Binder design against a Bacteroidaceae mobilization protein

The target is a mobilization protein from Bacteroidaceae, shown here as a sequence that may be one domain of it.

Target sequence: MTYSTDRNRRLKELTARFEASADRIRELQDAILENVGTMTPAELDRHLDALRAEQVRCDNIALELLSMTSSRKTEEYREKHRLRAETSRERIKY

Starting binder sequence: MDALEILKKHAEKMDLYLKALVEAFRENSSNSPEEKKRAAREALKKIPPEDNRETFKELLEEVQKQ

This is the structural model for those sequences.
């Protein structure tokens, strides 16, 4: 019974990675909310960059979960999502 | 709604959430620290940011039906 055990191990691995990423997102959100009143624009930009990157990582873990269904639409979306995240950064301006 | 569409809608909501945070900061850049915090909290309430776990749970359920 190797295929069911392998799938379950993979699902547990993906779930653990997802939970760690979600925890980091909450930590970043909390840090922004706690400190936004005294942040410089550069400090906020760094926190927003980290939050954005972690959200992309979190979404990519979810896409790995979907790739277990081997859908061509999922693979096409995954490539577009990766490219969009890389080009969608916004900088705080004075 | 299929699993891919669930994820696409979630990603769109998260992008709107991040843009709302940037706009809240810009609109309040000269305001007091308390006003900045209030604006950031209000931006977070407009887009439900709690949903990473709920979305993953929905996707996991869909994958397990296969």

Structures and outcomes alike are computed, not measured: the effect of each edit was inferred from a model's prediction of the interface.

1. Engineered into the template, the best design so far, the edits Leu7 to Phe and Asn52 to Asp were predicted to loosen binding to the target greatly. In helix 1, Leu7 had packed on the target's Ala62, Leu63 and Leu66. In helix 3, Asn52 had touched Phe18 and Cys58 and hydrogen-bonded to Gln55. The model could not place the edited interface dependably, so the contacts offer no reason. The template stayed as it was.

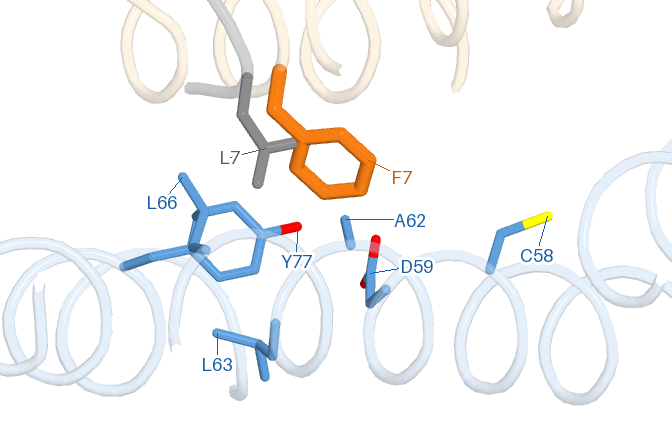
Leu7 to Phe, with the target's Asp59, Ala62, Leu63, Leu66 and Tyr77; the old side chain is gray, the new one orange and the target's residues blue. These views use one predicted model apiece and draw its polar contacts as dashes; the text follows the consensus of the predictions, so the two can differ.

2. With Leu18 to Ile and Asn52 to Asp, the binder was predicted to hold the target more firmly. In helix 1, Leu18 had packed on the target's Leu51 and Arg52; Ile18 packed on Leu48 and Arg52. In helix 3, Asp52 gave up the Asn's contacts, including the hydrogen bond to Gln55, and rested on Ala22. These modest exchanges do not clearly explain the gain, and the two edits were not separated. This candidate became the template.

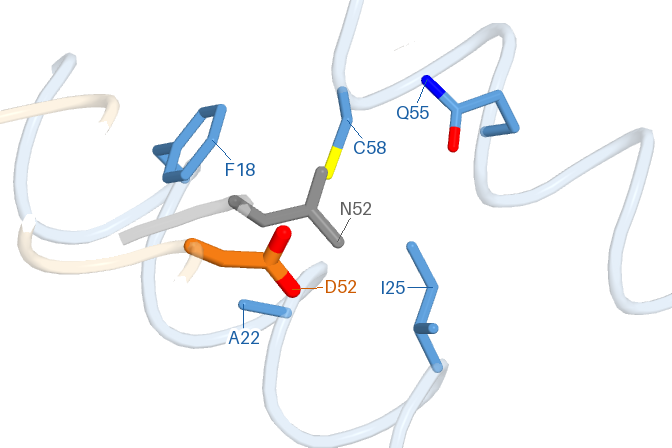
Asn52 to Asp, with the target's Phe18, Ala22, Gln55 and Cys58.

3. Probably, Leu4 to Glu, Tyr17 to Ile and Phe56 to Ile left the binder binding the target much less tightly, according to the model. In the template, Leu4 packed on the target's Lys73, Thr74 and Tyr77, Tyr17 on Gln29 and Leu51, and Phe56 on Thr15, Phe18 and Leu65. No reliable arrangement replaced these contacts. Losing two aromatic rings at once may have contributed, but that is an inference. The template was kept.

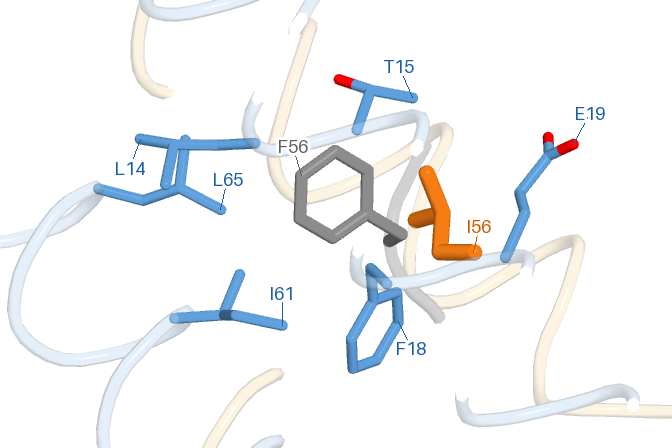
Phe56 to Ile, with the target's Thr15, Phe18, Ile61 and Leu65.

4. If Met14 to Arg and Phe25 to Tyr were engineered into this binder, the target was expected to find it a tighter partner. Both sites are in helix 1. Met14 had packed on the target's Leu51 and Gln55; Arg14 kept Gln55 and formed a salt bridge with Asp59. Tyr25 still packed on Val36, Pro41 and Leu44, and added a hydrogen bond to the backbone of Met39. A likely reason is that both edits added polar contacts while keeping much of the packing. This candidate became the template.

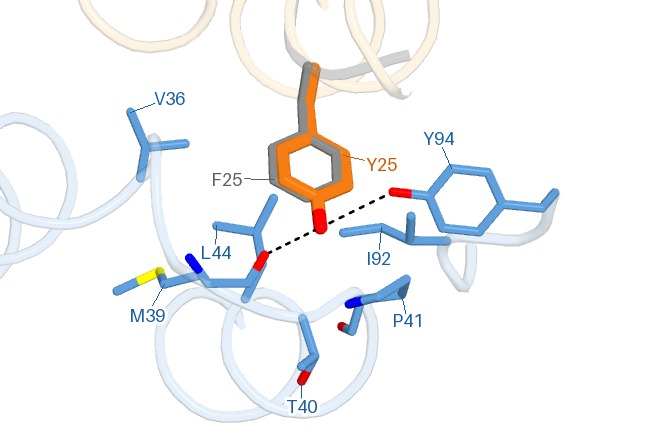
Phe25 to Tyr, with the target's Val36, Met39, Pro41, Leu44 and Ile92.

5. As long as His10 to Asp and Ser29 to Arg were included, the binder was expected to underperform the template. In helix 1, His10 had only brushed the target's Asp59, and Asp10 made no steady contact. Arg29, in a loop, gained packing on Tyr94, where Ser29 had touched nothing consistently. One possible reason is that a negative charge at position 10 suits the neighborhood of Asp59 poorly. The template was unchanged.

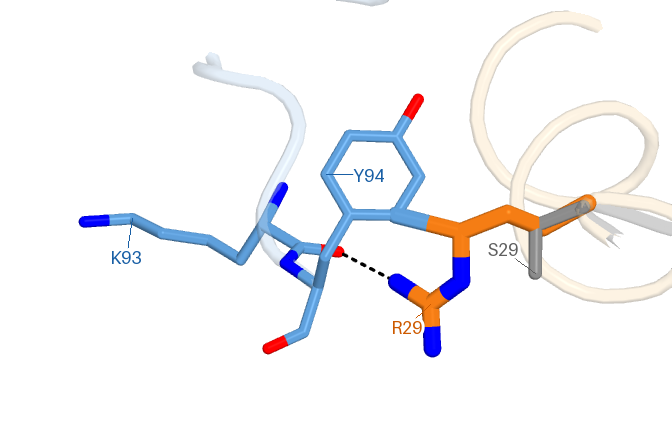
Ser29 to Arg, with the target's Lys93 and Tyr94.

6. Status of Ile18 to Val and Tyr25 to Val: predicted affinity sharply diminished versus the template. Val18 made much the same light contacts as Ile18, near the target's Leu51, Arg52 and Gln55. Val25 kept only Leu44, losing Val36, Pro41, Ile92 and the hydrogen bond to Met39's backbone. Valine is smaller than tyrosine and has no hydroxyl, which probably explains those losses, though both edits were present. The template carried on.

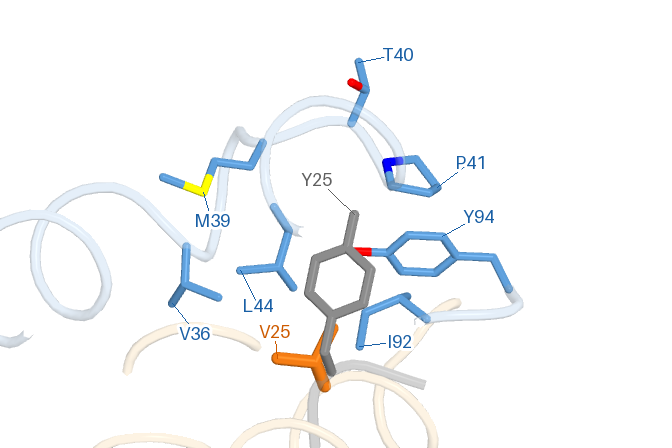
Tyr25 to Val, with the target's Val36, Met39, Pro41, Leu44 and Ile92.

7. Engineered into the template, Leu7 to Trp and Tyr17 to Glu were predicted to loosen binding to the target. Trp7 reached the target's Phe18 and Cys58 and hydrogen-bonded to Asp59, but no longer packed on Leu63 or Leu66. Glu17 hydrogen-bonded to Gln29 but lost Tyr17's packing on Leu51. A plausible reason is that new polar contacts did not repay the lost contact with leucines. The template was retained.

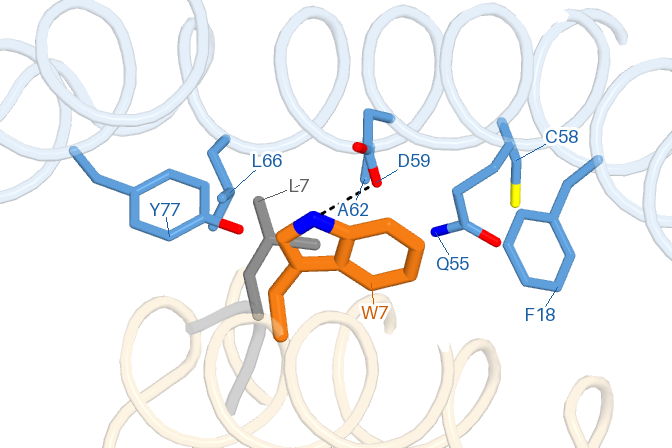
Leu7 to Trp, with the target's Phe18, Cys58, Asp59, Ala62, Leu66 and Tyr77.

8. With Lys37 to Thr, Arg53 to Gly and Phe56 to Asp, the binder was predicted to hold the target less firmly. In helix 2, Lys37 had formed a salt bridge with the target's Glu34, which Thr37 could not. In helix 3, Gly53 lost the salt bridge with Asp23. Asp56 paired with Arg26 and still touched Phe18, but gave up Thr15 and Leu65. The new charge pair probably did not make up for the combined losses. The template remained in place.

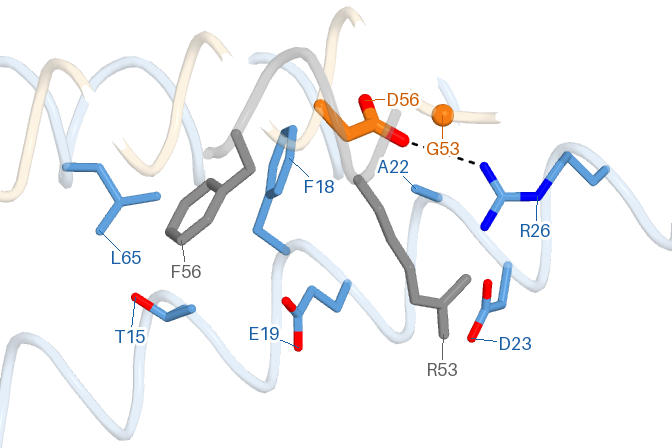
Phe56 to Asp and Arg53 to Gly, with the target's Thr15, Phe18, Asp23, Arg26 and Leu65.

9. Probably, Leu4 to Lys, Leu7 to Tyr and Lys37 to Phe left the binder binding the target much less tightly, by the model's estimate. Before the edits, Leu4 packed on the target's Lys73 and Tyr77, Leu7 on Ala62, Leu63, Leu66 and Tyr77, and Lys37 paired with Glu34. The edited side chains had no trustworthy placement, so no cause can be assigned to any one of them. The template did not change.

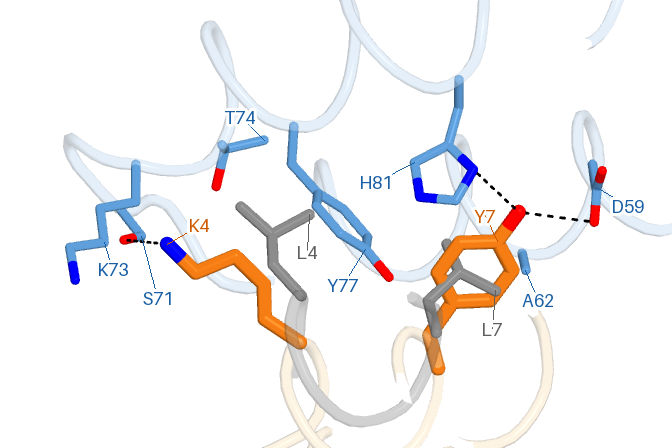
Leu7 to Tyr and Leu4 to Lys, with the target's Asp59, Ala62, Lys73, Thr74 and Tyr77.

10. If Ile18 to Val and Tyr25 to Ile were engineered into this binder, the target was expected to find it a much looser partner. Val18 again made the same light contacts as Ile18. Ile25 kept the target's Val36 and Leu44 but lost Pro41, Ile92 and the hydrogen bond to Met39's backbone. Isoleucine, like valine, lacks both the ring and the hydroxyl, a likely reason, although Ile18 to Val accompanied both replacements. The template was kept.

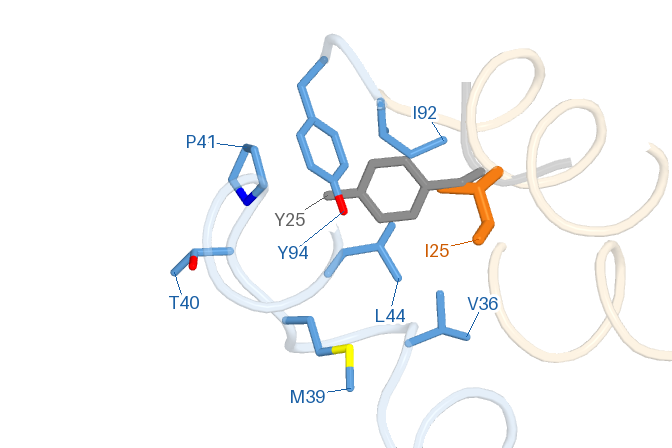
Tyr25 to Ile, with the target's Val36, Met39, Pro41, Leu44 and Ile92.

11. As long as Leu7 to Phe, Lys36 to Ile and Phe56 to Trp were included, the binder was expected to outbind the template. Phe7 kept Leu7's contacts and added the target's Asp59. In helix 2, Ile36 packed on the target's Val36 as well as Gly37. Trp56 kept Thr15, Phe18 and Leu65, added Leu14, Ile61 and Ala62, and hydrogen-bonded to Thr15. The larger nonpolar surface probably helped, but the credit cannot be divided. This candidate became the template.

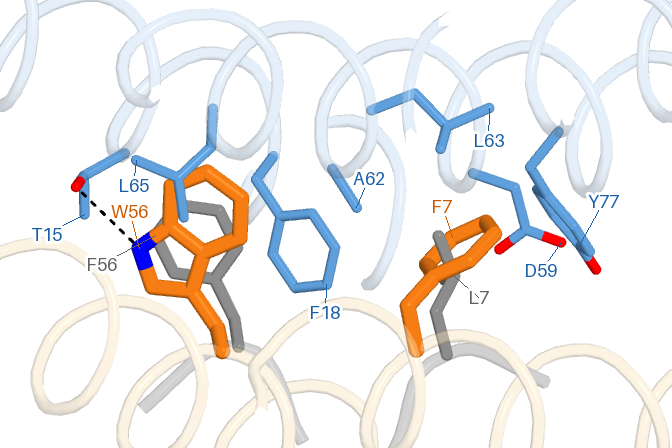
Phe56 to Trp and Leu7 to Phe, with the target's Thr15, Phe18, Asp59, Ala62, Leu63, Leu65 and Tyr77.

12. Status of Leu16 to Ala, Leu59 to Met and Gln64 to Glu: predicted affinity diminished versus the template. Leu16 had no steady target contact, and neither did Ala16. In helix 3, Met59 packed more fully on the target's Ala62, Leu65 and Leu66, while Glu64 brushed Arg7 and Leu11 as Gln64 had. Elsewhere, the binder's Glu50 lost its hydrogen bond to Gln29. The contacts at the edited sites do not explain the decline. The template stood.

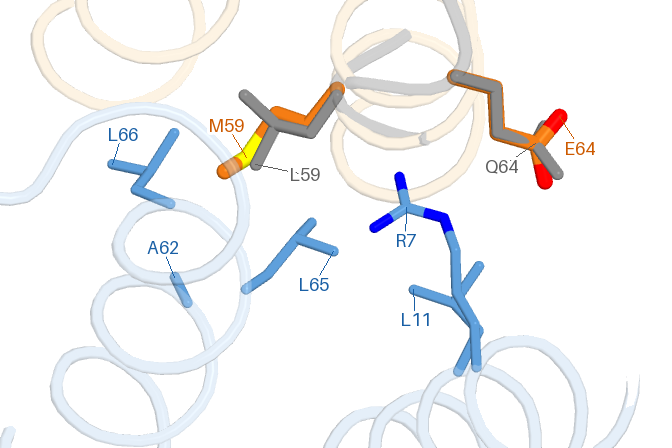
Leu59 to Met and Gln64 to Glu, with the target's Arg7, Leu11, Ala62, Leu65 and Leu66.

13. Engineered into the template, Lys8 to Glu, Arg53 to Lys and Gln64 to Glu were predicted to preserve binding to the target. Glu8 still packed on the target's Tyr77. Lys53 kept both the packing on Glu19 and the salt bridge with Asp23, and Glu64 still only brushed Arg7 and Leu11. Lysine's positive charge, like arginine's, probably suits this acidic patch. With no gain predicted, the template was not replaced.

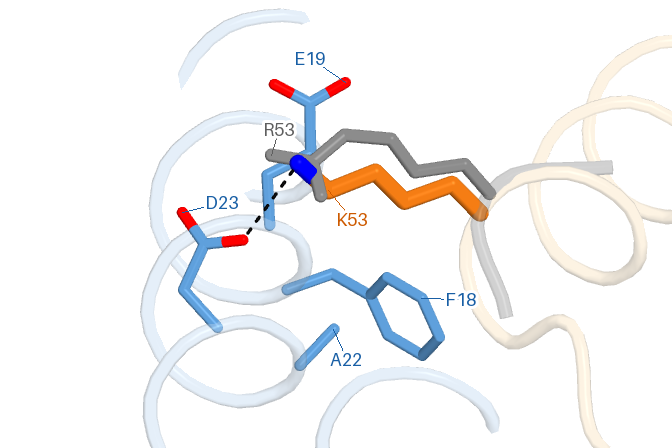
Arg53 to Lys, with the target's Phe18, Glu19, Ala22 and Asp23.

14. With Arg53 to Lys and Gln64 to Glu, the binder was predicted to hold the target just as firmly. Lys53 again packed on the target's Glu19 and paired with Asp23, now touching Ala22 too. Glu64 formed a salt bridge with Arg7, a natural match of opposite charges, yet no overall gain was predicted. One inference is that this added pair contributed little. The template continued unchanged.

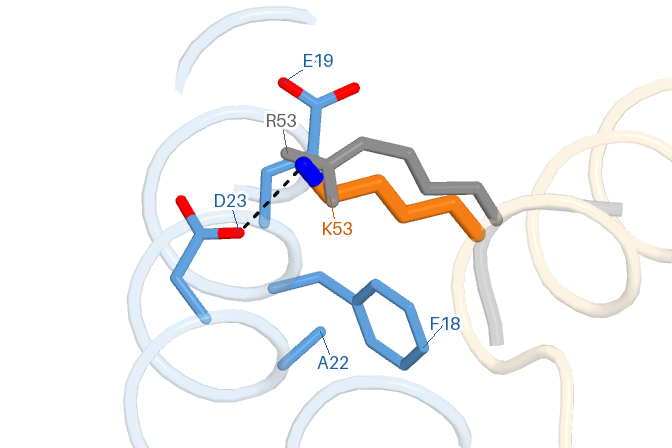
Arg53 to Lys, in the pair with Gln64 to Glu, with the target's Phe18, Glu19, Ala22 and Asp23.

15. Probably, Leu4 to Glu and Ser29 to Asp left the binder binding the target just as tightly, in the model's view. Leu4 had packed on the target's Tyr77; Glu4 kept that contact, added Lys73 and Thr74, and hydrogen-bonded to Thr74. Asp29 lost Ser29's packing on Tyr94. The polar contacts gained at position 4 may have offset that loss. The template was again retained.

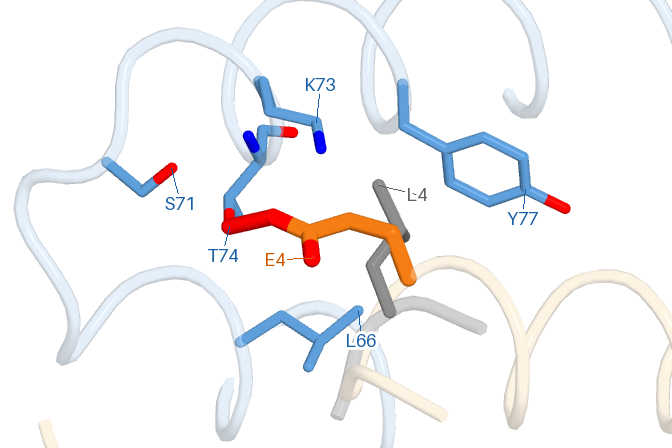
Leu4 to Glu, with the target's Lys73, Thr74 and Tyr77.

16. If Phe7 to Tyr, Lys8 to Ile and Tyr17 to Thr were engineered into this binder, the target was expected to find it a much looser partner. Tyr7 hydrogen-bonded to the target's Asp59 but lost Leu63 and Leu66. Ile8 still packed on Tyr77. Thr17 kept Gln29 but lost Leu51. Less packing against leucines is a likely reason, though the three edits were not separated. The template stayed as it was.

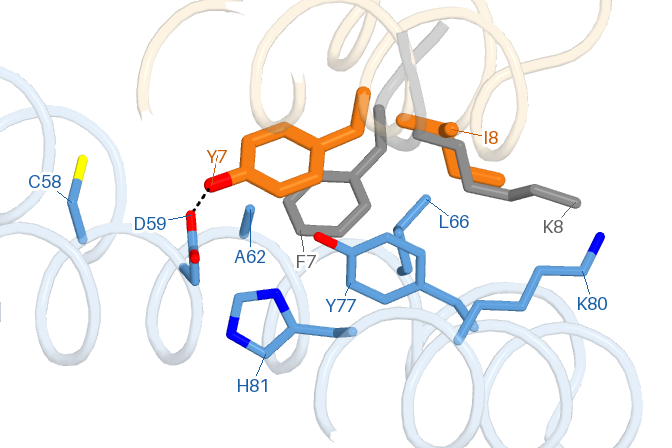
Phe7 to Tyr and Lys8 to Ile, with the target's Asp59, Ala62, Leu66 and Tyr77.

The best design overall was therefore candidate 11, predicted to bind far better than the start. It carries Phe7, Arg14, Ile18, Tyr25, Ile36, Asp52 and Trp56.

Final binder sequence: MDALEIFKKHAEKRDLYIKALVEAYRENSSNSPEEIKRAAREALKKIPPEDDRETWKELLEEVQKQ

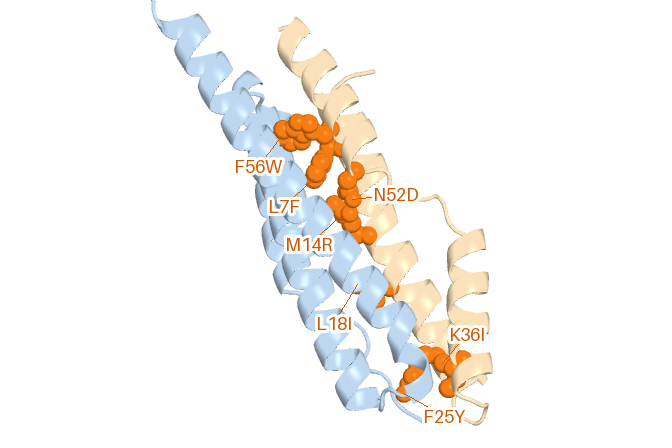
The whole final complex, with the target pale blue, the binder pale orange and the side chains that differ from the start shown as orange spheres.

What this target wants from a binder, as far as the predictions show, is a nonpolar core with charges matched around it. Position 56 carries much of that core: the predictions favor a large aromatic, Phe or better Trp, against the target's Thr15, Phe18 and Leu65, and candidates with Ile or Asp there did worse. Position 7 wants a nonpolar side chain reaching Ala62, Leu63 and Leu66. Leu and Phe both served, though Phe also appeared in a poor early candidate; Trp and Tyr appeared only in weaker ones. Position 25 favors Tyr, which combines packing with a hydrogen bond to Met39's backbone; Val and Ile are best avoided. Tyr17 is worth keeping for its contacts with Gln29 and Leu51, since every candidate that replaced it fell back, always alongside other edits.

Around the core, the predictions favor positive side chains facing the target's acids: Arg14 toward Asp59, Lys37 toward Glu34, and Arg or Lys at 53 toward Glu19 and Asp23. Positions 4, 8 and 64 look more tolerant, as Glu was accepted at each in at least one candidate that held level. Because most edits arrived together, these remain leads to test one at a time, not settled rules.